# An antibody against a TetR-like helical surface

One target arginine meets three antibody side chains in the starting model: a glutamate and two tyrosines. It belongs to a TetR-like C-terminal domain-containing protein from Streptosporangiales. All structures and effects here come from computer prediction, not measurement.

Target: MRNLAELNVLVSIRVMDELADRLREAVLGRSGDQALRAFMDAYRGYVVANPGRYAAMIQTGMPESAELAEAGERLVDIVLATLREYGLEGADAIHATRCLRAAVHGFTVLESAGGFGRPVNLDDTYDLLTHMLITGLPKPAAPHP

Starting antibody Fv: VH: EVQLVESGGGLIQPGGSLRLSCAASGFTFSKYNMSWVRQAPGKGLEWVSVIEVLGGTYYADSVKGRFTISRDNSKNTLYLQMSSLRAEDTAVYYCARVTAGSFRYWGQGTMVTVSS VL: DIQMTQSPFTLSASVGDRVTITCRASQSIDDFLNWYQQKPGKAPKLLIYAASNLYSGVPSRFSGSESGTDFTLTISSLQPEDFATYYCQQYYRYPWTFGQGTKVEIK

Numbering is sequential along each chain. Heavy and light residues belong to the antibody. Each variant is built on and compared with the working design, the best so far.

## The loops facing target Arg74 and Asp77

Problem: Is there any binding benefit from heavy Asn33 to His with heavy Val53 to Tyr?

Solution: None. The pair is a large predicted liability. Asn33 grazes target Asp77, and Val53 rests against target Arg24 and Ile78. The variant cannot be placed reliably, perhaps because one or both rings crowd the interface.

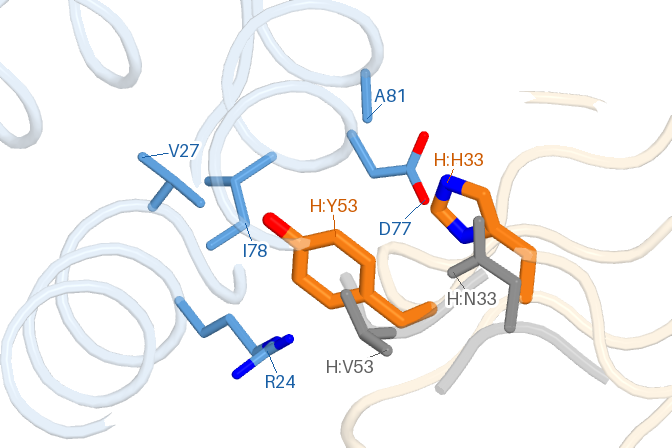
Heavy Val53 to Tyr and Asn33 to His near target Arg24, Asp77 and Ile78, with old side chains gray, new ones orange and target residues blue. The close-ups each come from a single predicted structure, whose polar contacts are dashed; the discussion ignores those that don't recur across predictions.

Problem: Is heavy Tyr32 to Val with light Tyr94 to Phe harmful or helpful to the complex?

Solution: Harmful, by prediction. Tyr32 lies against target Arg74 and hydrogen-bonds to it, whereas the short, nonpolar valine hardly reaches it. Phe94 keeps the contact with target Arg84, so the heavy substitution is the likelier cause.

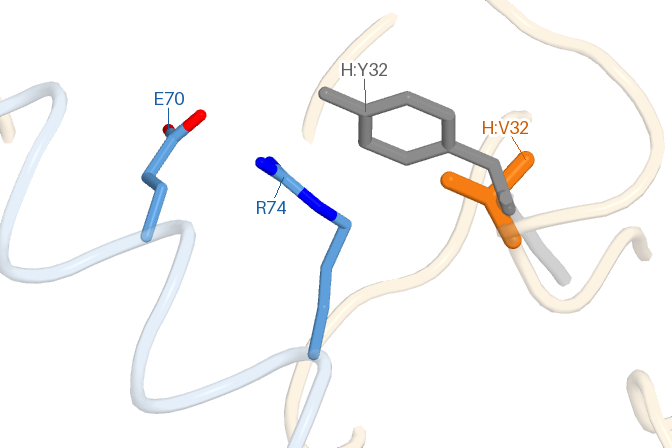
Heavy Tyr32 to Val beside target Glu70 and Arg74.

Problem: Is binding better after heavy Ala100 to Val and light Asp30 to Ser, or not?

Solution: Better, the prediction says. Val100 keeps alanine's contact with target Glu73 and backbone hydrogen bond to target Asp77, and also reaches target Val76. That nonpolar contact plausibly helps, while Ser30 gives up a hydrogen bond to the target Ala91 backbone. Both substitutions enter the working design.

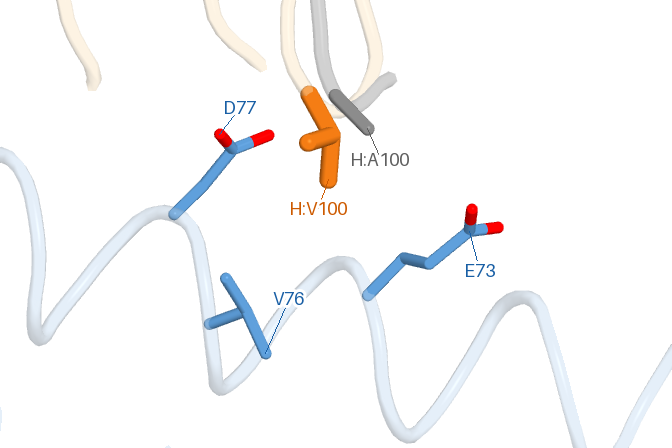
Heavy Ala100 to Val with target Glu73, Val76 and Asp77.

Problem: How would you describe the impact of heavy Arg97 to Gly and light Tyr92 to Phe on binding?

Solution: Negative, most likely, as modelled. Glycine removes Arg97's salt bridge to target Glu70, a plausible cost even though heavy Tyr32 picks up that glutamate. Phe92 preserves tyrosine's packing and backbone hydrogen bond with target Gly90.

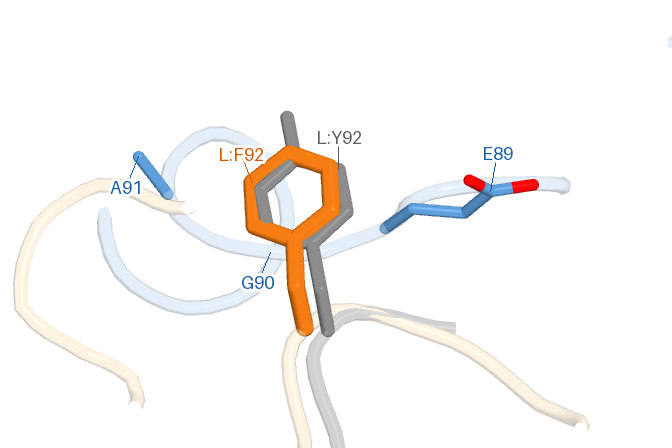
Light Tyr92 to Phe beside target Glu89, Gly90 and Ala91.

## The patch around target Val27 and Ala81

Problem: Does binding benefit from heavy Leu54 to Phe with heavy Val100 to Leu?

Solution: No, a large loss is predicted. Leu54 nestles among target Arg24, Val27, Ala81 and Thr82, while Val100 meets target Glu73 and Val76. With both enlarged, no dependable complex emerges. Either could be too bulky.

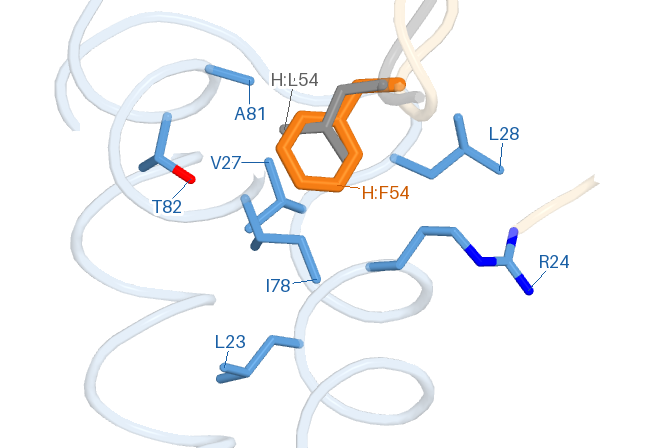
Heavy Leu54 to Phe among target Arg24, Val27, Ala81 and Thr82.

Problem: Do heavy Tyr32 to Trp and heavy Leu54 to Ala help or harm the complex?

Solution: They harm it greatly in the prediction, leaving the binding position uncertain. Alanine probably cannot cover leucine's patch, and tryptophan may not reproduce tyrosine's hydrogen bond to target Arg74.

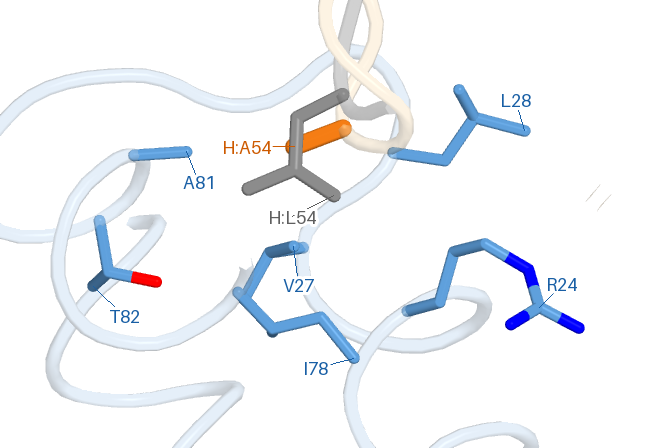
Heavy Leu54 to Ala near target Arg24, Val27, Ala81 and Thr82.

Problem: Is binding better after heavy Leu54 to Ile and light Tyr94 to Glu?

Solution: No, it is expected to be worse. Isoleucine, branching nearer the backbone, keeps three of leucine's partners but loses target Thr82. Glu94 trades ring packing on target Arg84 for a salt bridge and gains a backbone hydrogen bond to target Glu89, but it also puts two negative charges close together. Either substitution could be responsible.

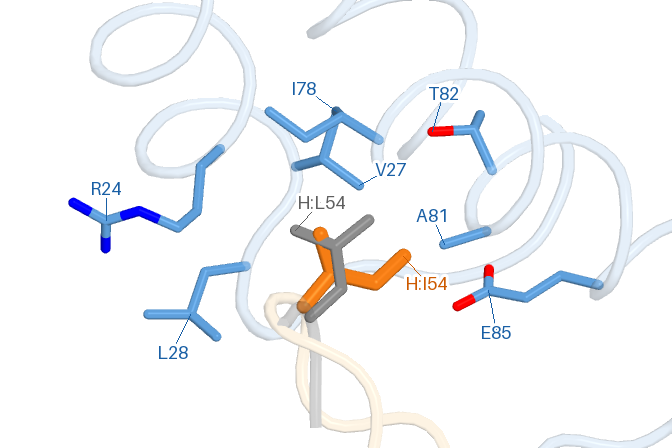
Heavy Leu54 to Ile near target Arg24, Val27, Ala81 and Thr82.

## Target Arg84 and the Gly90 loop

Problem: What impact do light Phe32 to Leu and light Tyr92 to Thr have on binding?

Solution: Negligible, most likely, in the model. Leu32 covers target Gly90 and Ile94 as phenylalanine does. Thr92 loses the packing on Gly90 but keeps the backbone hydrogen bond, suggesting that neither ring is essential here. The working design stays unchanged.

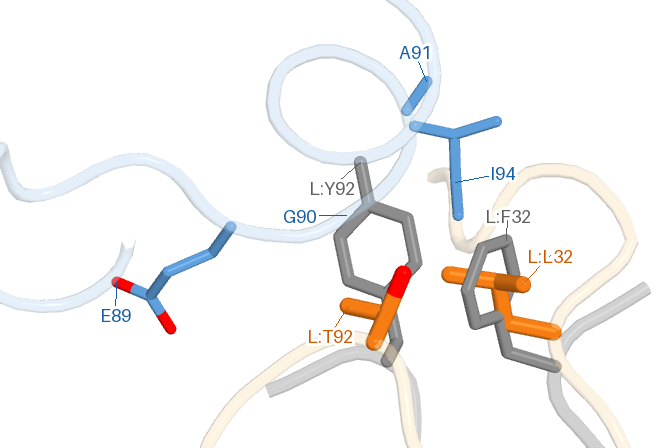
Light Tyr92 to Thr and Phe32 to Leu by target Gly90 and Ile94.

Problem: Is there any binding benefit from heavy Glu52 to Arg with heavy Tyr58 to Trp?

Solution: None. This is a severe predicted liability, with no trustworthy placement. Glu52 forms a salt bridge with target Arg84, and Tyr58 leans on the same residue. Reversing the charge probably brings repulsion, though the larger ring may also interfere.

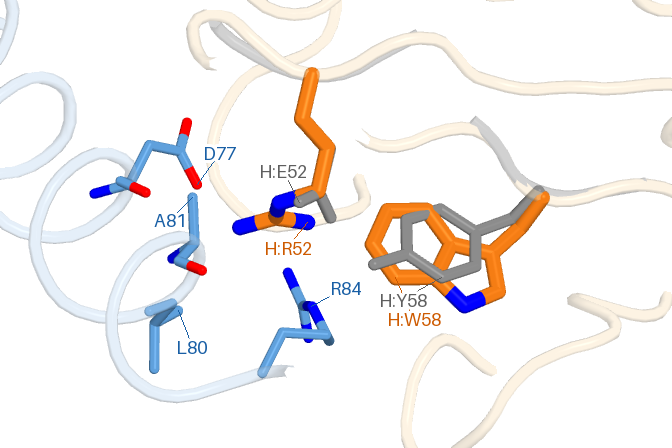
Heavy Glu52 to Arg and Tyr58 to Trp, laid onto the earlier design's pose, near target Ala81 and Arg84.

## Target Glu73 and the flanking contacts

Problem: Is heavy Leu54 to Thr with heavy Val100 to Lys harmful or helpful?

Solution: Harmful, as computed. The smaller Thr54 retains target Val27 and Ala81 but loses Arg24 and Thr82. Lys100 keeps the backbone hydrogen bond, loses target Val76 and forms no salt bridge with the nearby acids. Reduced packing at both positions may explain the decline.

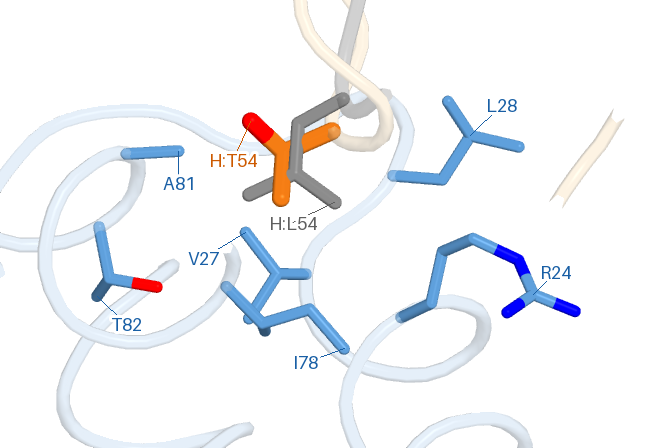
Heavy Leu54 to Thr near target Arg24, Val27, Ala81 and Thr82.

Problem: Is binding better after heavy Thr99 to Asn and light Phe32 to Met, or not?

Solution: Better, yes, in the model. Where threonine packs against target Glu73, asparagine's amide hydrogen-bonds to it. Flexible Met32 keeps target Gly90 and Ile94, and light Tyr94 gains a backbone hydrogen bond to target Glu89. The credit cannot be divided, and both substitutions carry forward.

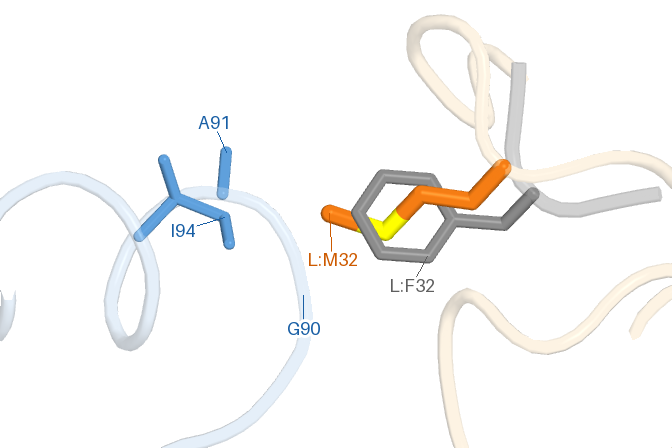
Light Phe32 to Met with target Gly90, Ala91 and Ile94.

Problem: How would you describe the impact of heavy Lys31 to Gly and light Tyr92 to Val?

Solution: Strongly negative for predicted binding. Glycine nearly abandons lysine's contact with target Arg74. Val92 holds target Gly90 but loses tyrosine's packing and hydrogen bond with target Ala91. Since Thr92 is tolerated in an earlier variant, Gly31 may contribute, perhaps by loosening its loop.

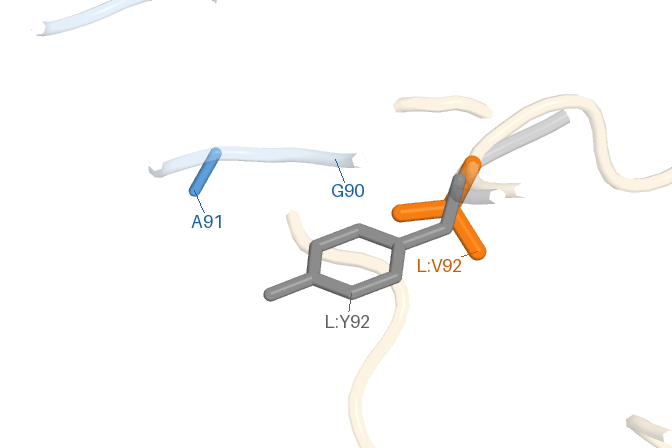
Light Tyr92 to Val beside target Gly90 and Ala91.

Problem: Does binding gain anything from heavy Val53 to Ile with light Tyr92 to Phe?

Solution: No predicted benefit, no harm. Ile53 adds target Asp77 to valine's contact with Ile78. Phe92 still packs against target Gly90 and Ala91, but without a hydroxyl it drops the hydrogen bond to Ala91. These effects may be minor or may cancel, and neither substitution is kept.

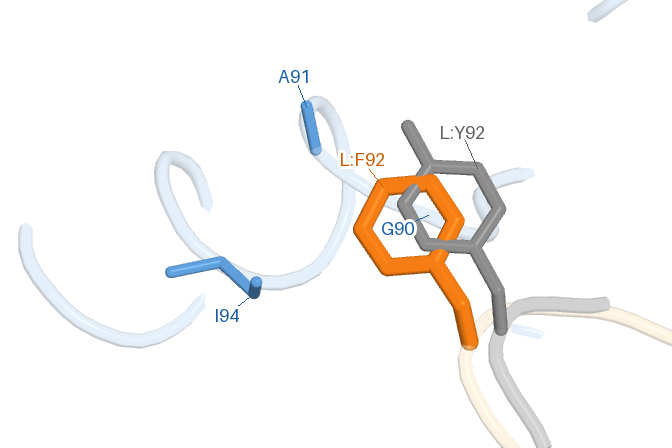
Light Tyr92 to Phe near target Gly90, Ala91 and Ile94.

Problem: Are heavy Asn99 to Arg and heavy Arg104 to Tyr harmful or helpful?

Solution: Very harmful, by prediction, with no credible complex. Both original residues engage target Glu73, Asn99 by a hydrogen bond and Arg104 by a salt bridge. Tyrosine cannot supply that charge, and arginine may be too long to replace it from position 99.

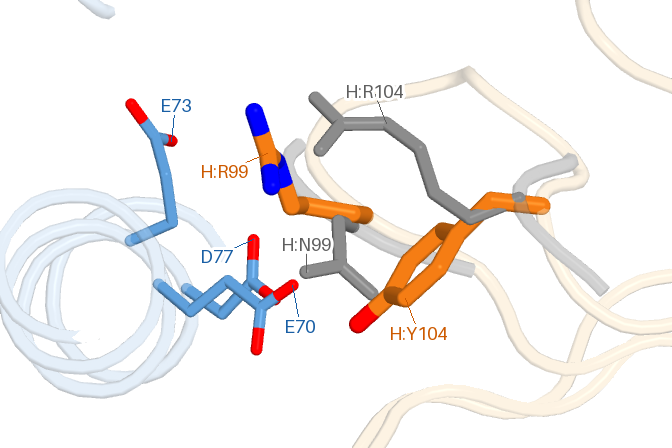
Heavy Asn99 to Arg and Arg104 to Tyr near target Glu70, Glu73 and Asp77.

Problem: Is binding better after heavy Phe29 to Ile and heavy Asn99 to Ser?

Solution: Yes, it is predicted to be better, and both are kept. Neither residue at 29 steadily touches the target, and Ser99 packs against target Glu73 without asparagine's hydrogen bond. The contacts do not explain the gain.

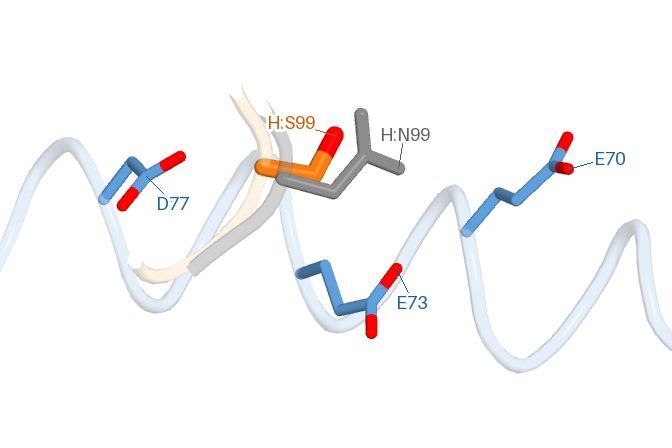
Heavy Asn99 to Ser near target Glu70, Glu73 and Asp77.

## What the target wants

The best design carries heavy Ile29, Ser99 and Val100 with light Ser30 and Met32. Its predicted binding is far better than the start's, and its interface is modelled with confidence.

Best design: VH: EVQLVESGGGLIQPGGSLRLSCAASGFTISKYNMSWVRQAPGKGLEWVSVIEVLGGTYYADSVKGRFTISRDNSKNTLYLQMSSLRAEDTAVYYCARVSVGSFRYWGQGTMVTVSS VL: DIQMTQSPFTLSASVGDRVTITCRASQSISDMLNWYQQKPGKAPKLLIYAASNLYSGVPSRFSGSESGTDFTLTISSLQPEDFATYYCQQYYRYPWTFGQGTKVEIK

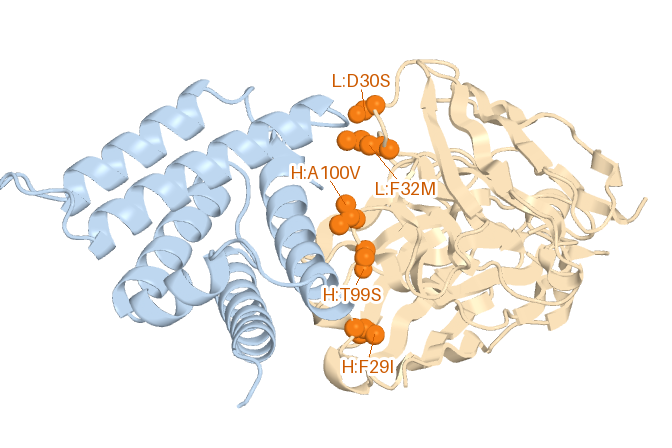
The whole final complex, target pale blue and antibody pale orange, with side chains that differ from the start as orange spheres.

Because substitutions come in pairs, single-position preferences are inferences. The predictions favor two fitted nonpolar contacts: heavy Leu54 on the target's Val27 and Ala81 patch, and heavy Val100 against target Val76. They favor heavy Tyr32 on target Arg74, and acidic heavy Glu52 with heavy Tyr58 and light Tyr94 around target Arg84. Target Glu73 suits positive heavy Arg104 and a small polar residue at heavy 99.

The target's Gly90 loop appears more tolerant, accepting a backbone hydrogen bond from varied residues at light 92 and a nonpolar side chain at light 32, with methionine in the best design.

The predictions argue against reshaping heavy Leu54, adding bulk at heavy 33 and 53 together, putting glycine at heavy 31 or 97, and removing or reversing the charges that face target Glu73 and Arg84.